Side-chain recognition between a nanobody and a RelE/ParE family toxin

A phenylalanine in a loop, just past the end of a helix, is the most distinctive residue of this site. It belongs to the target, a RelE/ParE family toxin of a type II toxin-antitoxin system from Alphaproteobacteria. The binder is a nanobody (VHH) of 122 residues. All structures and outcomes here are computed rather than measured, and real binding may differ.

Target sequence: MNVRFHSRALSDLQSIHDWIAEDSPRAADNVILRIDQSISLLESFPRIGRTGLVEETREIAVPNTPYVVVYSEPDAFEIWVLRVIHGRQKYPPDGGNA

Starting binder sequence: DVQLVESGGGSVQAGGSLRLSCAASGRTSSIKAMAWFRQAPGKEREFVVAINIRDGYTSYADSVKGRFTISVDNAKDTVYLQMNSLKPEDTAVYYCAASVFPSGSTGLEKYWGLGTQVTVSS

Backbone model:
């Protein structure tokens, strides 16, 4: 099983790190570590993520962070990390049109 | 090359507790991670919890978070699942899985146990 990163996912990780590191380089490192640990579990068990919003993708929430890893498993030998995003907004917004 | 044997399943009323065990044998020093999955009749196999053996990092499914706890006894090559506050929705066959470093090929190897039945009645 090979874990590969789409260029956009690498940009996502850099942006997350830089945003947090402005206030705390240590907190930024810890968040990146938690994301990496979740991806390492994906390498072992690719099906731990729920079906994603985008067809043929899956998503896992990174514990103790607001981040979600979006990935795909195009075959039995590869996992592609596609995005690392801030948790999904509820949609449609609650209470707005009730 | 790695064998997994689950035990501890059974019947319990809602609100009760059970503790599952998964004993590993064979190339246990090559185990990277272990997990519990479950499958209810007519449903797909569902993730419950996983743990990386080396660093203890764990990830729980939202449906069991706060009620289930995974633990590892490295001396016995055994993983436990403590299940508290059980609900009828937890009724399933529970499978232990192990992710194992290969001995000479590419990619991690995955091994499954035969499963143990958990039944939670109202």
């Amino acid at each position: 099983m090979n874990v590969r990163f789409h260029s956009r996912a690498l940009s996502d990780l850099q942006s997350i790190h830089d945003w947090i590191a402005e206030d705390s380089p240590r907190a930024a490192d810890n968040v990146i570590l938690r994301i990496d640990q979740s991806i390492s579990l994906l390498e072992s068990f690719p099906r731990i993520g729920r079906t994603g919003l985008v067809e043929e993708t899956r998503e896992i929430a990174v514990p103790n962070t607001p981040y979600v890893v979006v990935y795909s498993e195009p075959d039995a030998f590869e996992i592609w990390v596609l995005r690392v995003i801030h948790g999904r907004q509820k949609y449609p917004p609650d209470g707005g049109n009730a | 090359d790695v064998q997994l044997v689950e035990s501890g399943g059974g019947s319990v009323q809602a609100g009760g507790s059970l503790r599952l065990s998964c004993a590993a044998s064979g190339r246990t020093s090559s185990i990277k991670a272990m997990a519990w999955f479950r499958q209810a009749p007519g449903k797909e196999r569902e993730f419950v919890v996983a743990i990386n053996i080396r660093d203890g990092y764990t990830s729980y499914a939202d449906s069991v978070k706060g009620r289930f706890t995974i633990s590892v006894d490295n001396a016995k090559d055994t993983v436990y699942l403590q299940m508290n506050s059980l609900k009828p929705e937890d009724t399933a066959v529970y499978y232990c899985a192990a992710s194992v470093f290969p001995s000479g090929s590419t990619g991690l190897e995955k091994y499954w146990g035969l499963g143990t039945q958990v039944t939670v009645s109202s």

Numbering is sequential along each chain and follows no antibody scheme. In the starting design, that phenylalanine, target F45, is surrounded by binder A35, F37, A50, A97, S99 and K110. Binder K32, Y57 and L108 meet the preceding helix, and binder F47 rests against target I48. Each mutant is made from the best design so far, called the reference, and is compared with it. The starting design is the first reference.

1. K32T, in CDR1, gives a much poorer predicted binder. In the reference, the lysine hydrogen bonds to target S40 and S44, including the backbone of S40. The mutant cannot be placed on the target with confidence, so its contacts are unknown. Threonine can also donate a hydrogen bond, but it is uncharged and probably too short to reach these partners. K32 stays.

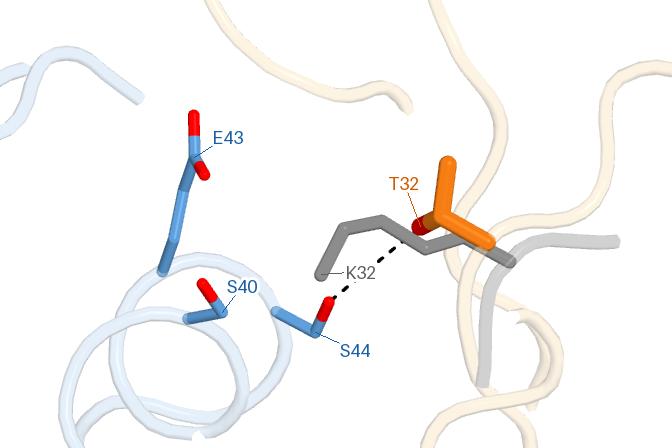
K32T beside target S40, E43 and S44, with the old side chain in gray, the new one in orange and target residues in blue. Throughout, dashed lines are the polar contacts of just the one model drawn; only those that persist from model to model count as bonds in the text.

2. With S99W, in CDR3, the mutant is a far poorer predicted binder. The serine hydrogen bonds to target S44 and fits closely against both S44 and F45. No reliable complex emerges with tryptophan. A likely reason is that the indole needs more room than this snug position offers, besides removing the hydroxyl. The serine is kept.

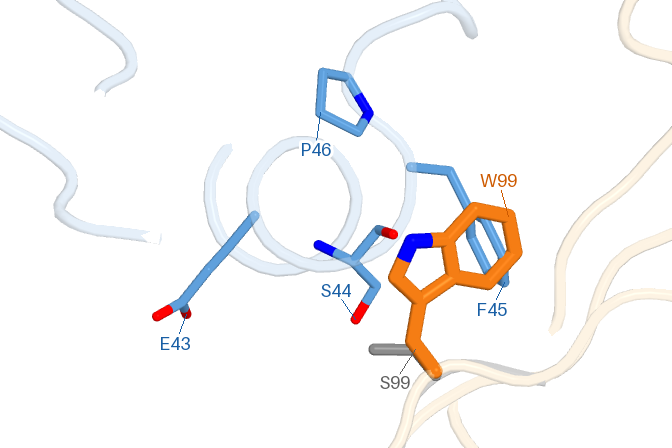
S99W near target E43, S44, F45 and P46, with the mutant laid onto the reference pose.

3. K32E and S99E together make a much poorer predicted binder. The original residues supply hydrogen bonds to target S40 and S44, whereas the mutant has no dependable binding mode. Glutamate cannot ordinarily donate such bonds, and the added negative charge may be repelled by target E43. The share of each substitution is unknown, and both are dropped.

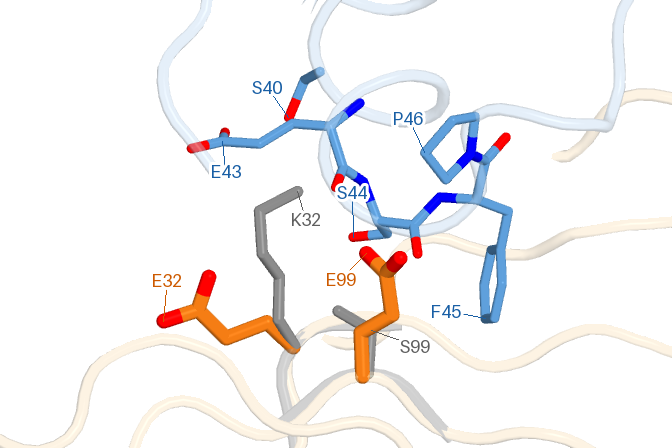
K32E and S99E near target S40, E43, S44 and F45, with the mutant laid onto the reference pose.

4. Y57F, in CDR2, yields a better predicted binder. The tyrosine lies against target Q37, L41 and P63 and hydrogen bonds to S38. Phenylalanine keeps that packing and now rests against S38 as well. Elsewhere, binder K32 gains a salt bridge to target E43. The ring appears to be the useful part here: a hydroxyl must shed water to enter an interface, and its hydrogen bond may not repay that cost. This mutant becomes the reference.

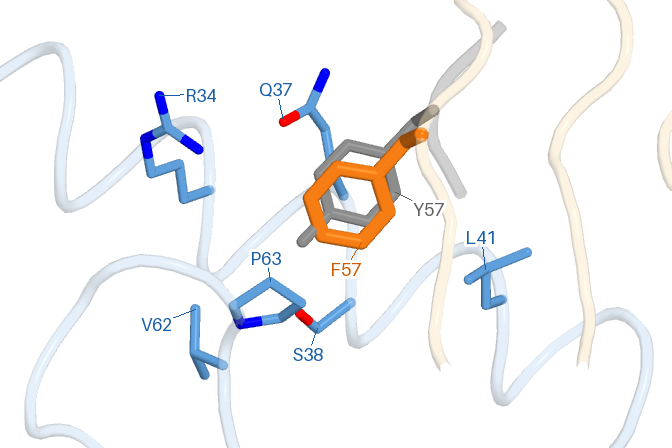
Y57F among target R34, Q37, S38, L41, V62 and P63.

5. The F57G mutant is a poorer predicted binder. Where the ring covers target Q37, S38, L41 and P63, glycine only grazes Q37 and L41. Binder D55 trades its hydrogen bond to target Q37 for packing, binder K32 loses its bond to target S44, and binder A33 settles against target F45. These adjustments apparently do not replace the nonpolar surface that the ring buries. F57 is retained.

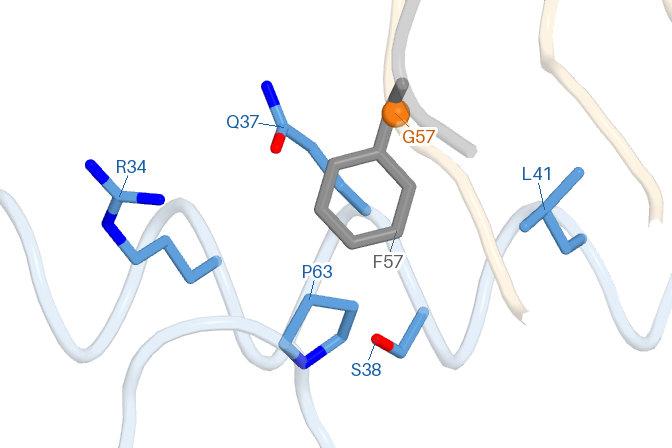
F57G beside target R34, Q37, S38, L41 and P63.

6. A97W, at the base of CDR3, produces a far poorer predicted binder. The alanine's methyl group touches target F45, and with tryptophan the placement of the binder becomes uncertain. One aromatic ring can pack well against another, but only if there is space. Alanine probably serves by leaving a hollow for the target's ring, which tryptophan would fill. The reference is unchanged.

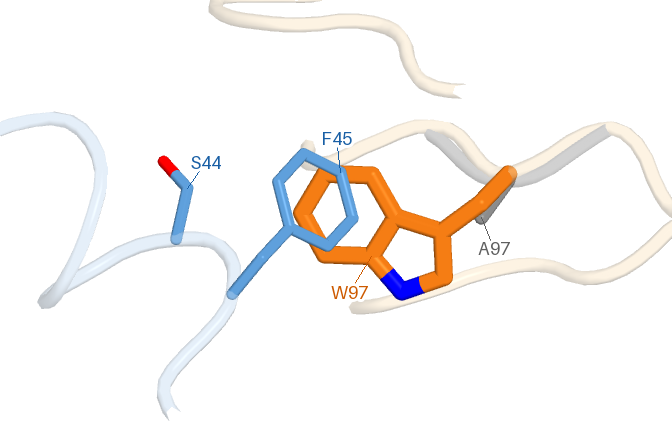
A97W near target S44 and F45, with the mutant laid onto the reference pose.

7. Combining T58A in CDR2 with K110Q in CDR3 gives a better predicted binder. Position 58 only brushes target L41 and P63, before and after. At position 110, lysine's packing against target F45 gives way to a hydrogen bond from glutamine to the backbone of target S44. A neutral amide suits a backbone partner and is cheaper to bury than a charge. That is a plausible explanation, but neither substitution is tested alone. Both enter the reference.

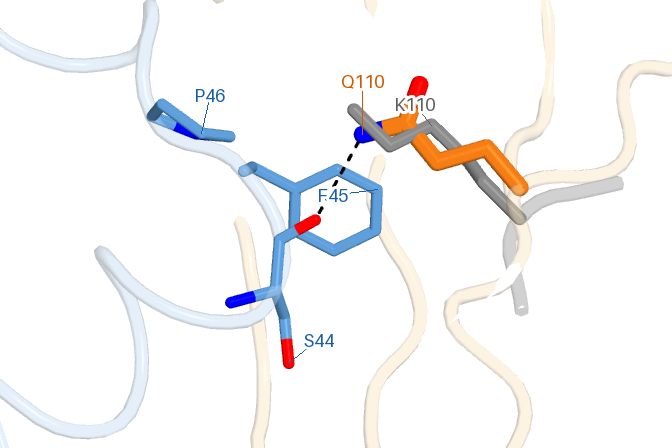
K110Q beside target S44, F45 and P46.

8. A mutant carrying F57Y in CDR2 and P102S in CDR3 is a poorer predicted binder. The restored tyrosine hydrogen bonds to target S38 and the backbone of R34, while its ring still meets R34, Q37, L41 and P63. Position 102 has no lasting contact with the target in either form. An effect of P102S cannot be excluded, but the result agrees with mutant 4: extra hydrogen bonds at position 57 need not improve the prediction. Neither substitution is kept.

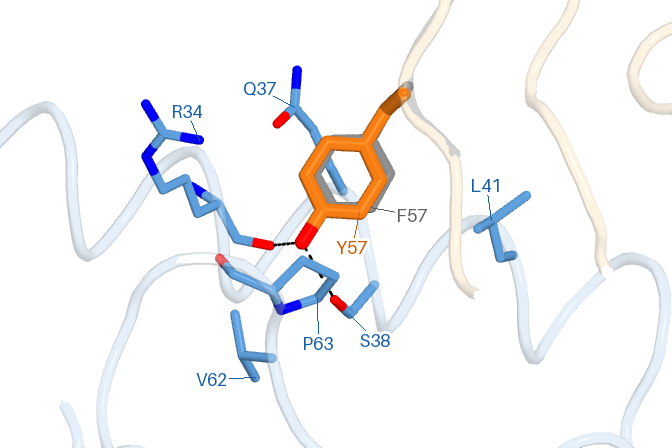
F57Y among target R34, Q37, S38, L41, V62 and P63.

9. P102K leaves predicted binding about the same. Neither proline nor lysine engages the target steadily from this part of CDR3. Elsewhere, binder Q110 gains packing against target F45 and binder K32 loses its hydrogen bond to target S44, shifts that may be minor or may cancel. The reference keeps its proline.

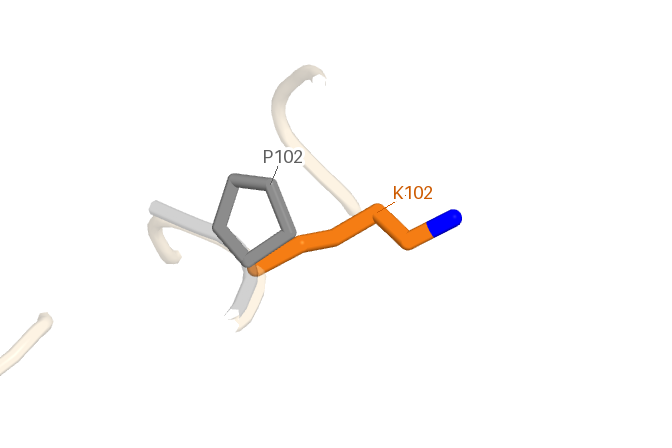
P102K, with no target residue near enough to be drawn.

10. With N52L, in CDR2, the design is a better predicted binder. Asparagine makes only glancing contact with target S40 and L41, while leucine fits against Q37, S40 and L41. A branched nonpolar side chain is a natural partner for target L41 and probably extends the patch covered by binder F57. Binder F37 also gains packing with target I48, and binder K32 with target S40, although K32 gives up its bond to target S44. N52L is carried forward.

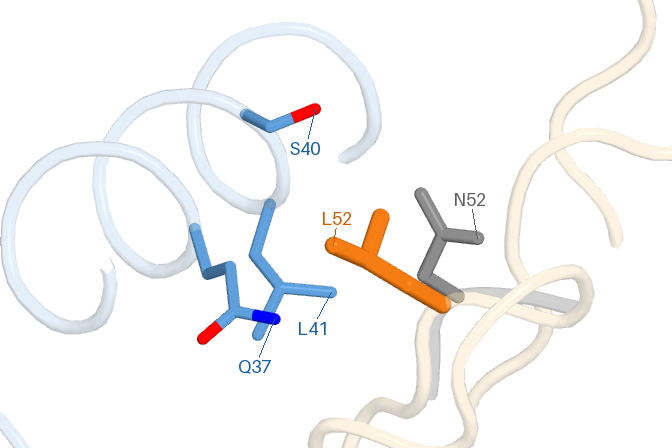
N52L beside target Q37, S40 and L41.

11. The CDR3 mutant G107E is neither a better nor a poorer predicted binder to any clear degree. Glycine skims target M1, and glutamate finds no consistent partner, which suggests a position at the rim of the interface. Binder K32 loses its hydrogen bond to the side chain of target S40 at no evident cost. The substitution is not adopted.

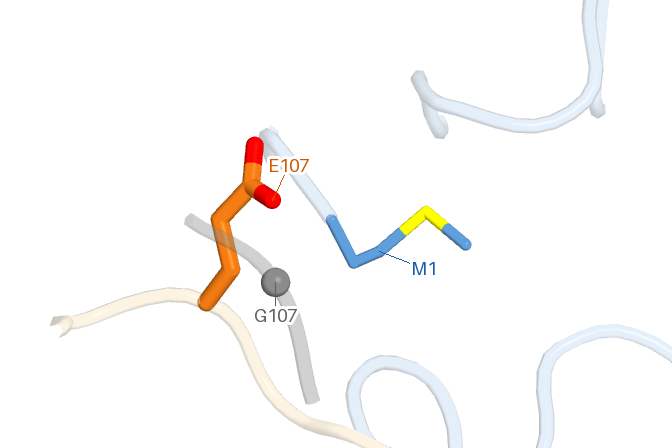
G107E near target M1.

12. M34K in CDR1 and L52F in CDR2 result in a much poorer predicted binder. Position 34 remains at the fringe of target F45, and phenylalanine at 52 meets the same target residues as leucine: Q37, S40 and L41. The visible loss is at binder K32, which no longer hydrogen bonds to or packs against target S40. The larger ring may displace it, or lysine at 34, a position that normally faces the nanobody core, may disturb CDR1. The two cannot be separated, and both are discarded.

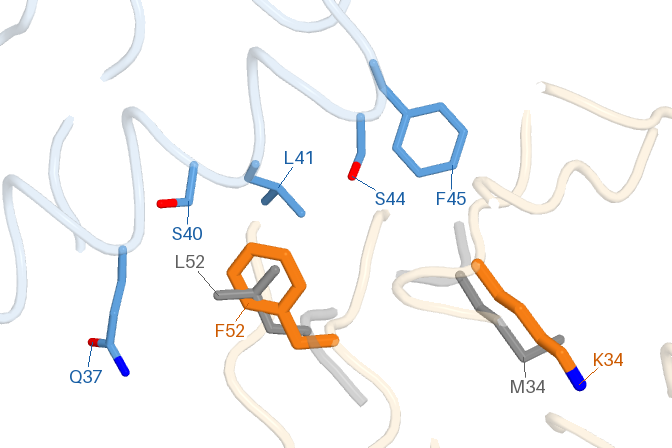
M34K and L52F with target Q37, S40, L41, S44 and F45.

13. P102R gives a predicted binder on a par with the reference. Like the proline it replaces, arginine makes no persistent contact with the target. Together with mutant 9, this suggests that a long, positive side chain finds nothing to pair with here. P102 stays.

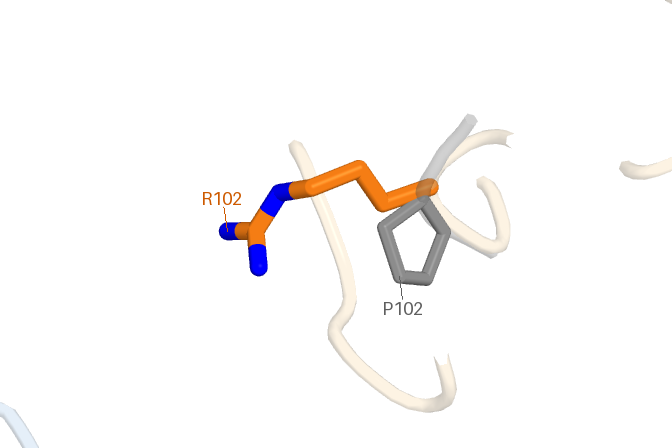
P102R, with no target residue close enough to show.

14. Pairing A33L in CDR1 with L108K in CDR3 makes a far poorer predicted binder. Leucine at 33 presses against target L41, S44 and F45, which alanine scarcely reaches. However, position 108 loses its packing against target E43, and the new lysine forms no stable salt bridge in return. Binder K32 again loses its hydrogen bonds and packing with target S40. Crowding next to K32, removal of the leucine at 108, or both could be responsible. The reference stands.

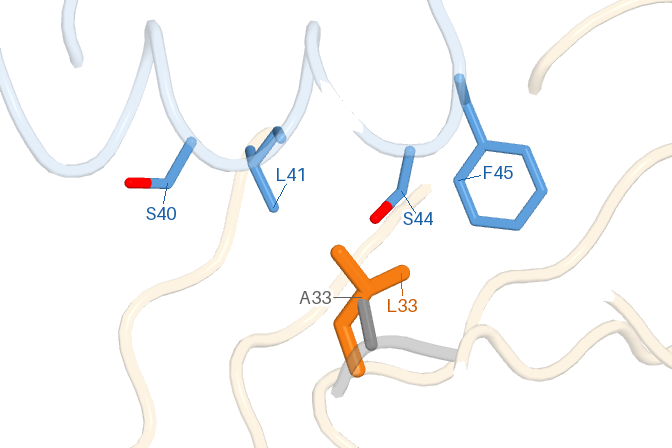
A33L beside target S40, L41, S44 and F45.

15. After S105T, in CDR3, predicted binding is essentially unchanged. Neither residue holds a contact with the target, so the added methyl group presumably lies outside the interface. The serine remains.

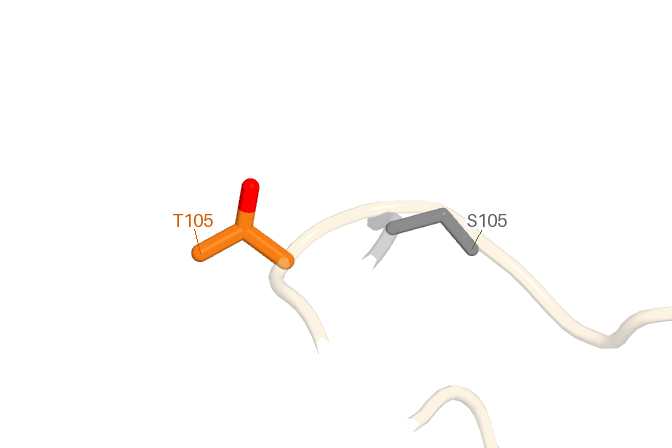
S105T, with the reference binder laid onto the mutant's pose and no target residue near enough to be drawn.

16. The CDR2 substitution A58R gives a poorer predicted binder. Alanine and arginine alike only just reach target P63, so the local contacts do not explain the result. Farther away, binder F37 loses its packing with target I48, and binder A50 with target F45. The bulky, charged side chain may therefore act indirectly, by altering how the nanobody sits on the target loop. A58 is kept.

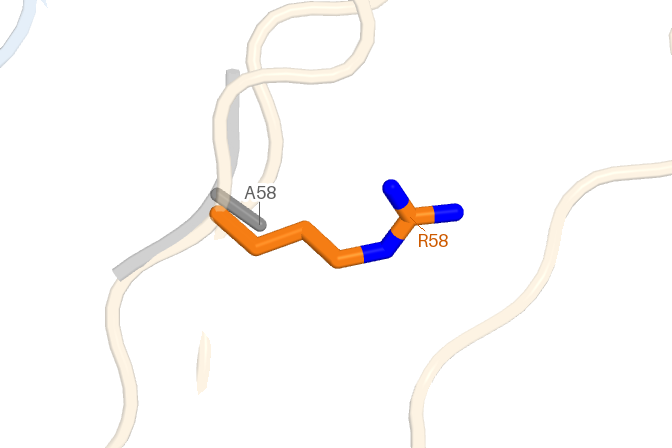
A58R, with no target residue within drawing distance.

The best design overall is mutant 10, which carries N52L, Y57F, T58A and K110Q. It is a far better predicted binder than the starting design, and its interface is modelled with confidence.

Final binder sequence: DVQLVESGGGSVQAGGSLRLSCAASGRTSSIKAMAWFRQAPGKEREFVVAILIRDGFASYADSVKGRFTISVDNAKDTVYLQMNSLKPEDTAVYYCAASVFPSGSTGLEQYWGLGTQVTVSS

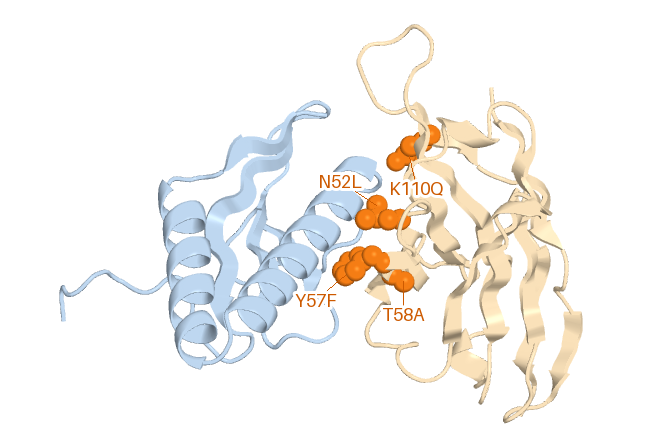
The whole final complex, with the target in pale blue, the binder in pale orange and the side chains that differ from the start as orange spheres.

For this target, the predictions favor a binder that encloses target F45 without crowding it. Small side chains at binder A35, A50, A97 and S99 leave room for the ring, and binder F37 and Q110 complete its surroundings. Tryptophan at 97 or 99 is strongly disfavored. Binder S99 and Q110 also hydrogen bond to target S44, although the glutamine's benefit is seen only together with T58A. Beside this pocket, the binder's framework residues F37 and F47 cover target I48.

Along the target helix, the predictions favor nonpolar packing around Q37 and L41. At binder position 52 leucine is preferred to asparagine, and at 57 phenylalanine is preferred to tyrosine or glycine. They also favor lysine at binder position 32, where it holds target S40 and pairs with target E43. Its bond to either serine hydroxyl seems dispensable, but mutants that replace it or detach it wholly from S40 are all much poorer predicted binders. Binder D55, D62 and L108 add contacts with target Q37, R50 and E43 respectively, though none is tested alone.

The predictions also argue against arginine at binder position 58 and against the pairs K32E with S99E, M34K with L52F, and A33L with L108K. The single substitutions tried at binder positions 102, 105 and 107 make little difference. The predicted interface is carried by the pocket for the target's phenylalanine and the close fit along its neighboring helix.